# Reshaping a helical minibinder against a lipoyl-binding domain-containing protein

The target was a lipoyl-binding domain-containing protein from a Rhodothermaceae bacterium.

Target sequence: MTKNFLIEVGDERIPVAQSQNKLFINGREADVSLVELGPKLYSLLLGNSSHVIHIADQTDTCITLTVDGQPFVANFVSERSKLIERYGQQKTVQKTTTELRAPMLGLVTQVLVNPGDRVVPGQGLVVLEAMKMENELRSPTEGRISQVYVHEGESVTVNAILVEFEI

Starting binder: SPPPSIAELGREIAAALGAVLRNDEHERRRLEEILRQSRERLARIPDTEANRNARRYLERQIAEIERELQ

Here is the predicted structure of the unmutated complex.
Amino acid sequence: MTKNFLIEVGDERIPVAQSQNKLFINGREADVSLVELGPKLYSLLLGNSSHVIHIADQTDTCITLTVDGQPFVANFVSERSKLIERYGQQKTVQKTTTELRAPMLGLVTQVLVNPGDRVVPGQGLVVLEAMKMENELRSPTEGRISQVYVHEGESVTVNAILVEFEI
Amino acid sequence: SPPPSIAELGREIAAALGAVLRNDEHERRRLEEILRQSRERLARIPDTEANRNARRYLERQIAEIERELQ
Repeated sequence: MTKNFLIEVGDERIPVAQSQNKLFINGREADVSLVELGPKLYSLLLGNSSHVIHIADQTDTCITLTVDGQPFVANFVSERSKLIERYGQQKTVQKTTTELRAPMLGLVTQVLVNPGDRVVPGQGLVVLEAMKMENELRSPTEGRISQVYVHEGESVTVNAILVEFEI
Repeated sequence: SPPPSIAELGREIAAALGAVLRNDEHERRRLEEILRQSRERLARIPDTEANRNARRYLERQIAEIERELQ
């Protein structure tokens, strides 16, 4: 059974396939042996060459490492990584939420914030066009945006939830 | 054929390690957490006309994650 990965390093997307005990890098078979030398430190044998690997950091979607002292960032390119990137910045507020709601029927012309943003009172969040007038809807409070429920070009009704805050 | 440059070899090694060290279970757990949070948020939002856009947003998010975790 072959596992196929797509890994982005710099500007290059490198296909890697794994089948049984064989690894294919960029379509070419590679004889790879990896030995842990200590925490986050490995010796990699690739064909006839030996390399020292240090893992500096690992996140949900990437690994930061060095190969013989040279730094690299390897990003996972997958549907799971895409969903984590898209939705992973949204946080659930435990007890208390505050919401920005539409005061009138209108068209959302601008969304000025993203989930995770910190905001201050009076900061513009969403621009709503109604009756040929643009209305900039502003934060009533200091907080962090937990969710944004609208996108530019969307029509909303009175009291539609536009934005949630974590206080 | 010409041998790979040091930079090209380093990038291929980094990609190989990225694939070998990838933790599919970690990604799954992260998506399950996001899914749980989305379901909890949806449950707190009453099914009214005013909330329809927010509920649809969350339902689509839940469906996308569920499809991937299947």

Nothing was measured at the bench; all structures and outcomes here are computed predictions.

## 1. A50I+N51L+E68W

The calculation disfavored A50I+N51L+E68W relative to the starting design, the first incumbent. The binder's A50 had rested on target N159, its N51 had hydrogen-bonded to target R101, and its E68 had formed a salt bridge with target R80. The hydrophobic replacements could not reproduce that polar chemistry, but the variant had no reliable pose to confirm this explanation.

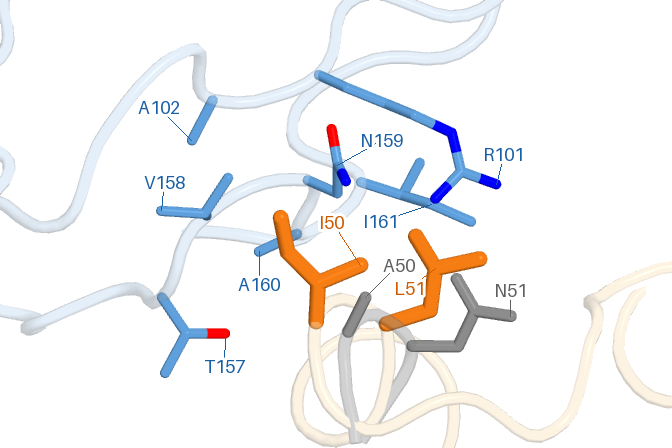
A50I+N51L overlaid on the earlier pose, with old side chains gray, new ones orange and target residues, including R101, N159 and I161, blue. The close-ups each come from a single predicted structure, whose polar contacts are dashed; the text counts only contacts that most of the models share.

## 2. D24K+A50Q+I65M

Computed binding went down with D24K+A50Q+I65M. Binder I65 had packed against target Y87, and the swap at 24 put a positive charge where an acid had grazed target R80. Repulsion was plausible, although the variant's placement was uncertain.

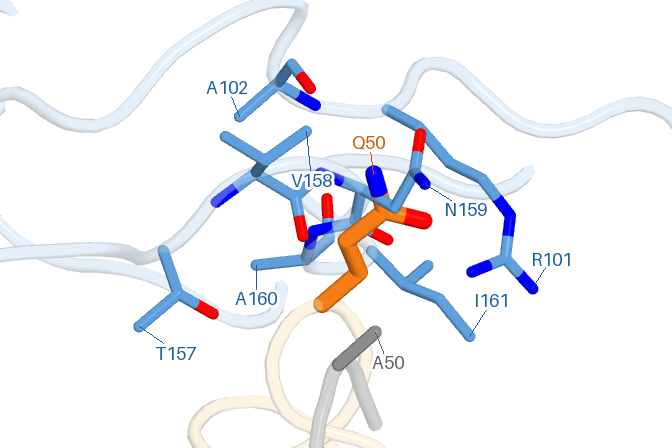
A50Q overlaid on the earlier pose, near target T157, N159 and I161.

## 3. R22E+E68R

R22E+E68R was predicted to destabilize the complex severely. Binder loop residue R22 had touched target F5 and F76 and hydrogen-bonded to S78, while binder E68 had paired with target R80. Either charge reversal could have been responsible; no trustworthy pose emerged.

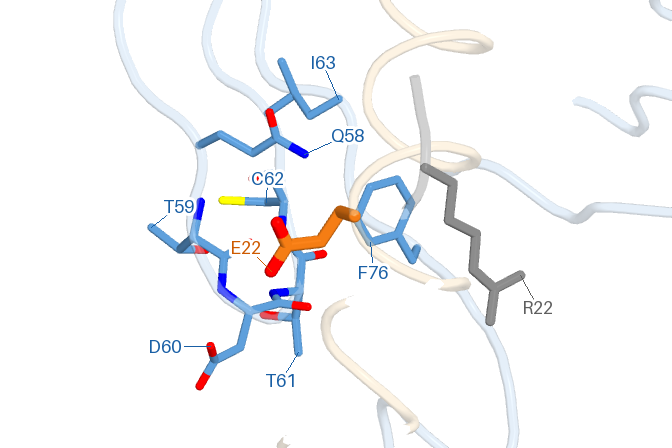
R22E overlaid on the earlier pose, near target D60 and F76.

## 4. E49Q+A54S

E49Q+A54S left computed binding essentially unchanged, and the incumbent stayed. In the binder's third helix, position 49 still only brushed target T157, and serine, scarcely larger than alanine, kept the packing on target Y149 and I161.

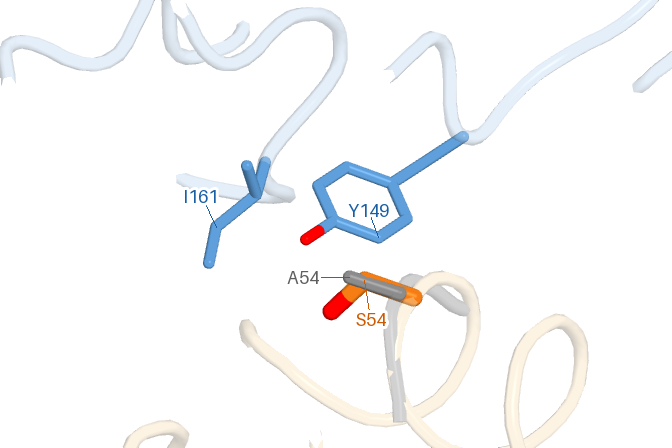
A54S beside target Y149 and I161.

## 5. L9A+A16G+A54I

The calculation was indifferent to L9A+A16G+A54I, which was not kept. Trimming the first helix removed glancing contacts with target L46 and H51 and loosened packing on I25. Binder I54 retained target Y149 but not I161. New hydrogen bonds elsewhere, including binder E12 to target N26, may have compensated.

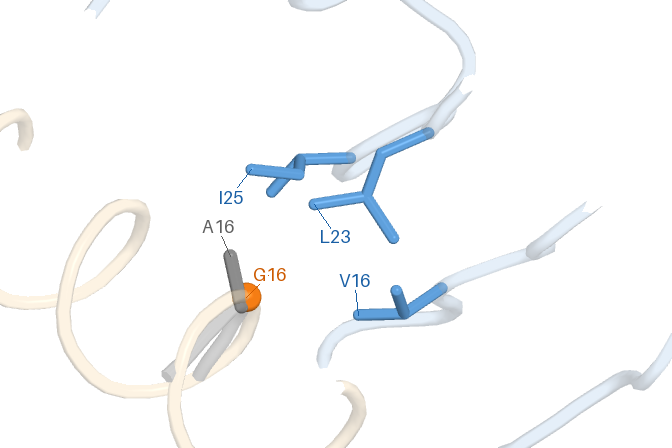
A16G facing target V16, L23 and I25.

## 6. L21Y+R28M+R30P

L21Y+R28M+R30P lowered computed binding. Binder L21 had packed on target I55, and binder R30 had formed a salt bridge with target D60. Proline would remove that bridge and might distort the second helix, perhaps outweighing any relief from removing binder R28's charge near target R80. The new contacts could not be assigned reliably.

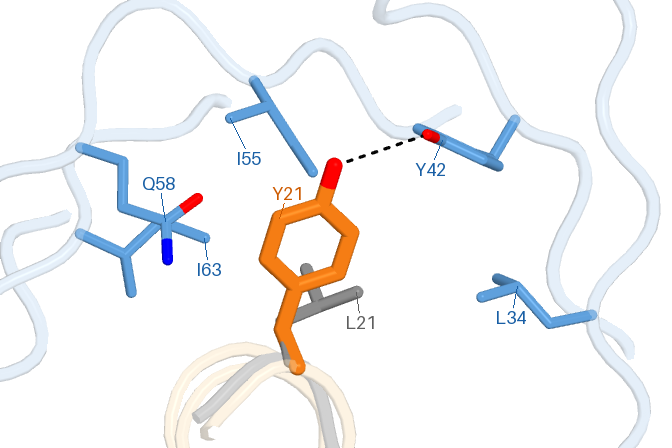
L21Y near target L34, Y42 and I55.

## 7. G18T+E27Q

G18T+E27Q was favored by the calculation and became the incumbent. Where glycine had hardly reached the target, binder T18 packed on target I7 and A74. In the second helix, Q27 kept its packing on target R80 and I84 but hydrogen-bonded to the D60 backbone instead of S81. Filling space and adding an amide donor were both plausible benefits, which this variant could not separate.

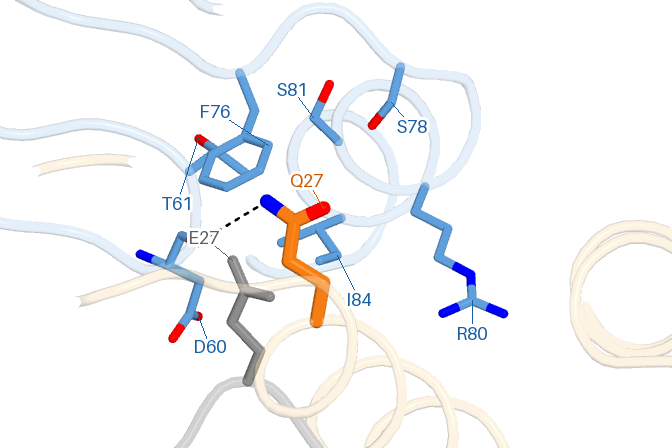
E27Q among target D60, R80, S81 and I84.

## 8. Q27N+Q61W

Computed binding fell sharply with Q27N+Q61W. The shorter asparagine may not have reached the target D60 backbone, while tryptophan added bulk where binder Q61 had packed on target Y87 and hydrogen-bonded to Q90. Without a dependable pose, both explanations remained conjecture.

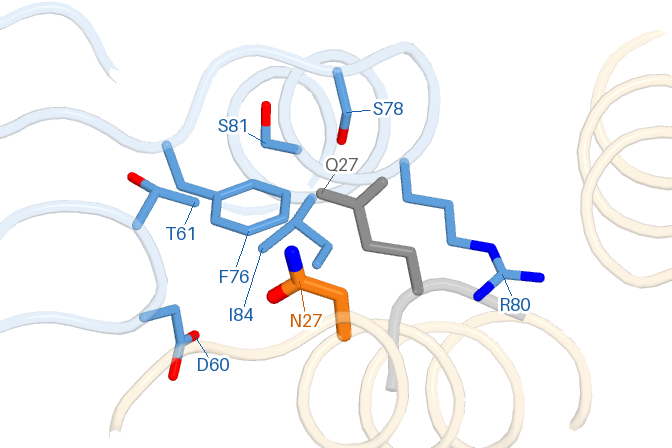
Q27N near target D60, S78 and S81.

## 9. D24V+R44F+L69E

The calculation strongly disfavored D24V+R44F+L69E. Binder D24 had formed a salt bridge with target R80, and binder R44 had hydrogen-bonded to the target V93 backbone; binder L69 had been marginal. Valine and phenylalanine could supply neither interaction, possibly explaining why the binder found no convincing placement.

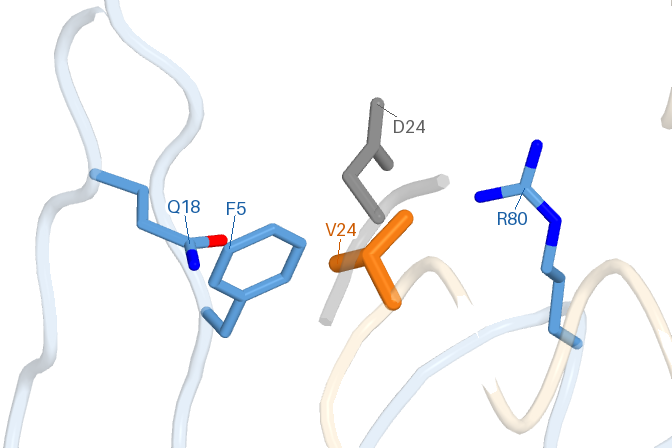
D24V near target F5, Q18 and R80.

## 10. R11M+R30Y+Q37M

R11M+R30Y+Q37M was predicted to destabilize the complex. All three new side chains still packed on the target, but position 11 lost its salt bridge to target E12, position 30 its bridge to D60, and position 37 its hydrogen bond to T92. Packing alone apparently did not replace these polar interactions.

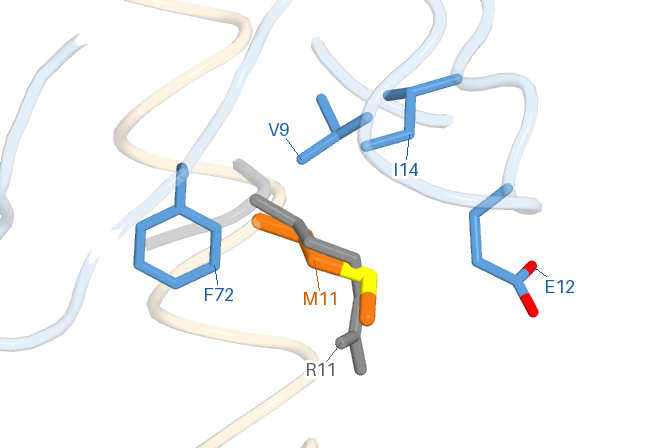
R11M beside target V9, E12 and F72.

## 11. A15R+R28H

With A15R+R28H, computed binding declined. Binder A15 had sat against target I7 and I14, whereas arginine lay among V9, L65, V67 and F72, a greasy setting for a charge. That cost may have exceeded any benefit of easing the repulsion between binder position 28 and target R80.

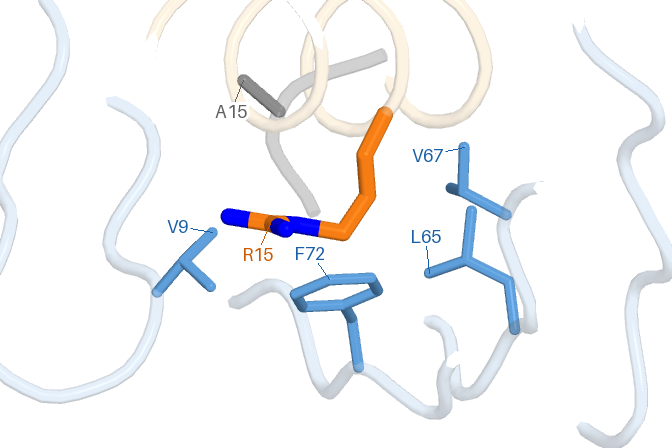
A15R among target V9, L65, V67 and F72, with the old binder overlaid on the new pose.

## 12. G10F+R11Y

G10F+R11Y made no appreciable difference to computed binding and was set aside. Binder F10 gained packing on target L46 and H51, while binder Y11 lay against target V67, Q70 and F72 without the salt bridge to E12. Added aromatic contact may have balanced the lost charge pair.

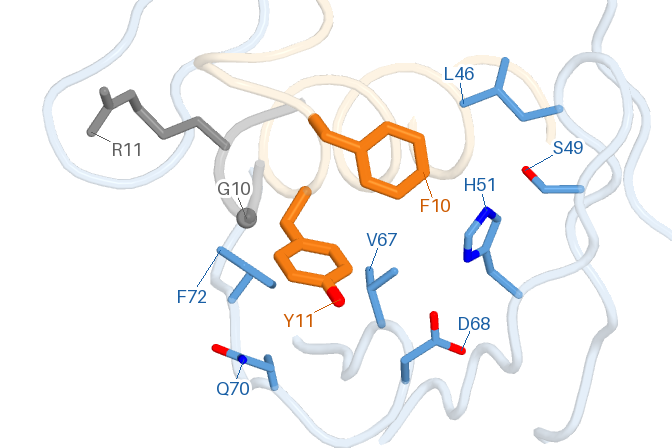
G10F+R11Y near target L46, H51 and F72, with the old binder overlaid on the new pose.

## 13. A14V+R28D+R44E

A14V+R28D+R44E was disfavored by the calculation. Binder D28 turned a like-charge encounter with target R80 into a salt bridge, but binder E44 lost hold of target V93, and the pose shifted. Valine at 14 touched the same target residues as alanine, V9, L65 and F72, and may have crowded them. An attractive new charge pair did not guarantee a net gain.

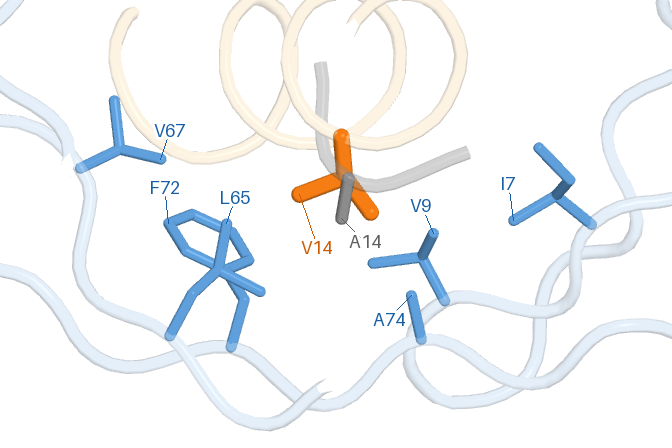
A14V against target V9, L65 and F72.

## 14. N53F+E64L

Computed binding dropped for N53F+E64L. In the third helix, phenylalanine traded a hydrogen bond to the target I161 backbone for packing on S155 and V156. Leucine gave up a salt bridge to target R86 and a hydrogen bond to Y87, and scarcely made contact. Those polar losses were a likely cause.

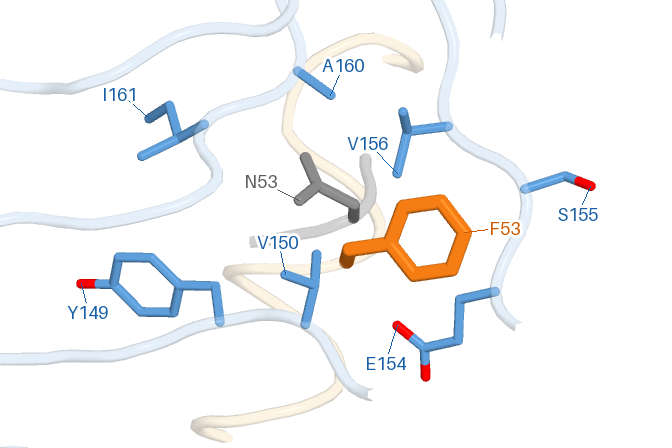
N53F near target S155, V156 and I161.

## 15. A19W+N23Y+N51D

A19W+N23Y+N51D was predicted to stabilize the complex and took over as incumbent. Binder W19 reached beyond target V16 to L23 and Q18, hydrogen-bonding to the latter. Where asparagine had only skimmed target F76, binder Y23 packed on target D60, T61, I63 and F76 and hydrogen-bonded to Q58 and the T59 backbone, putting both ring and hydroxyl to use. The pose shifted, and binder D51 exchanged a hydrogen bond with target R101 for salt bridges with R118 and R144. Any of the swaps could have contributed.

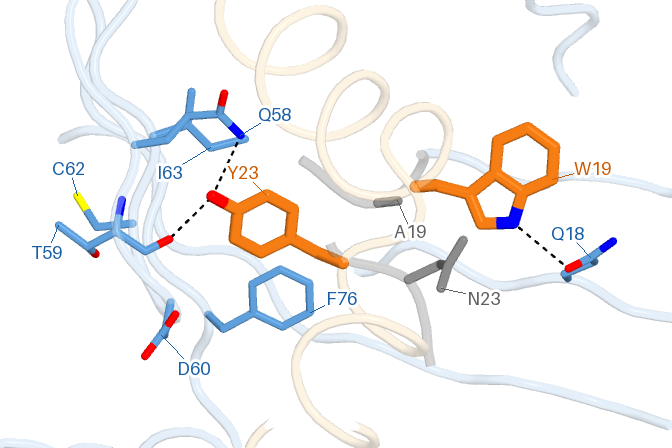
A19W+N23Y near target Q18, Q58 and F76, with the old binder overlaid on the new pose.

## 16. A14S+W19A+E49P

Computed binding held level with A14S+W19A+E49P, so the incumbent remained. Binder S14 kept target V9 and L65 but lost F72, and position 49 still made no lasting contact. Binder A19 packed on target F5 and L23 without the Q18 hydrogen bond. This suggested that tryptophan was dispensable, although the accompanying swaps blurred the test.

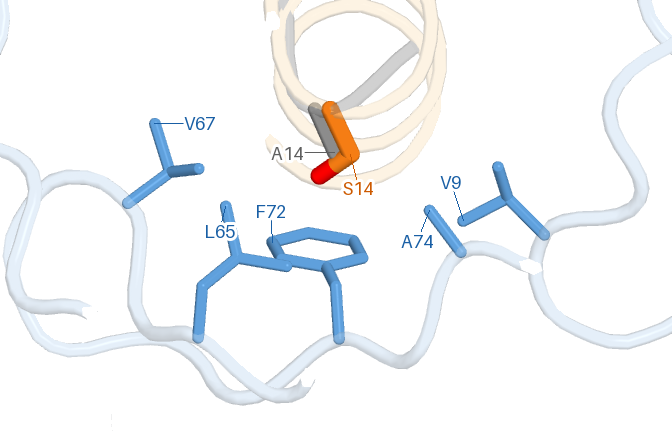
A14S beside target V9, L65 and F72.

## 17. L9Y+T18V+V20A

The calculation favored L9Y+T18V+V20A, and all three swaps were kept. Binder Y9 packed on target L46 and H51, which leucine had only grazed. Valine at 18 preserved threonine's contacts with target I7 and F76 while removing a hydroxyl from nonpolar surroundings. Binder A20 kept target L34 but released V32. Better hydrophobic matching along the first helix was a reasonable inference, with no single swap isolated.

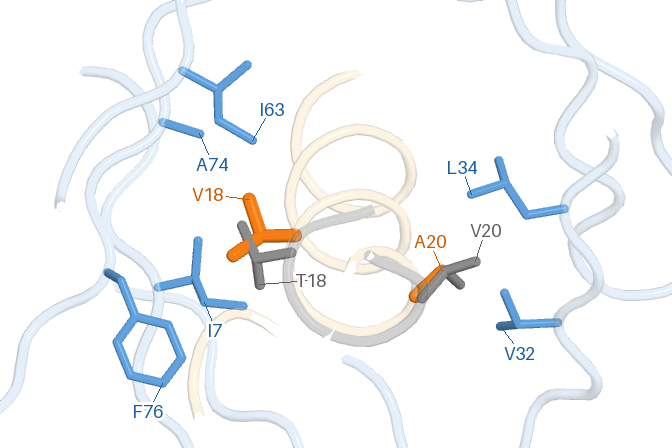
T18V+V20A near target I7, V32, L34 and F76.

## The best design and what the target wants

The last variant was the best overall, with computed binding far above the start. It carried L9Y+G18V+A19W+V20A+N23Y+E27Q+N51D.

Final binder: SPPPSIAEYGREIAAALVWALRYDEHQRRRLEEILRQSRERLARIPDTEADRNARRYLERQIAEIERELQ

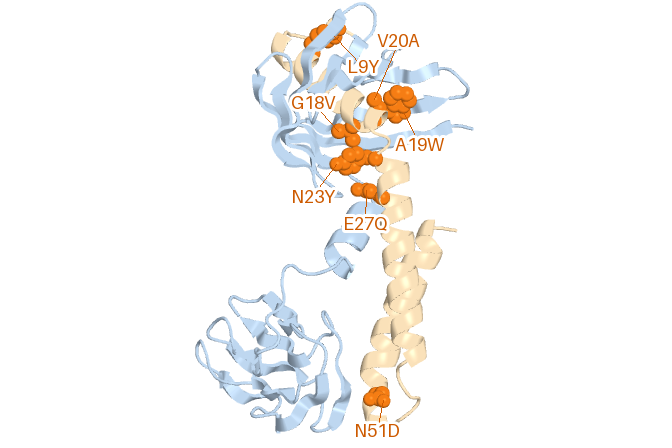
The final complex, with the target pale blue, the binder pale orange and side chains that differ from the start as orange spheres.

The predictions favored a largely nonpolar first helix against the target's strands: small residues at binder positions 14, 15, 16 and 20, aliphatic ones at 13, 17, 18 and 21, and tyrosine at 9. At its edges, binder R11 and E12 paired with target E12 and R28, respectively. Tryptophan at 19 appeared optional, as did arginine at 11 when aromatics occupied 10 and 11.

Around target D60, the favored binder offered tyrosine at 23, glutamine at 27 and arginine at 30. Its hydrophobic L31, I34 and I65 covered the target helix bearing R80, I84 and Y87, supported by binder Q61, E64 and E68. An acid at binder position 51 complemented target R118 and R144.

The predictions argued against arginine at 15, proline at 30, charge reversals at 22, 44 and 68, and most exchanges of polar partners for hydrophobic bulk. Each warning came from combined swaps, so it applies most firmly to the combinations tried.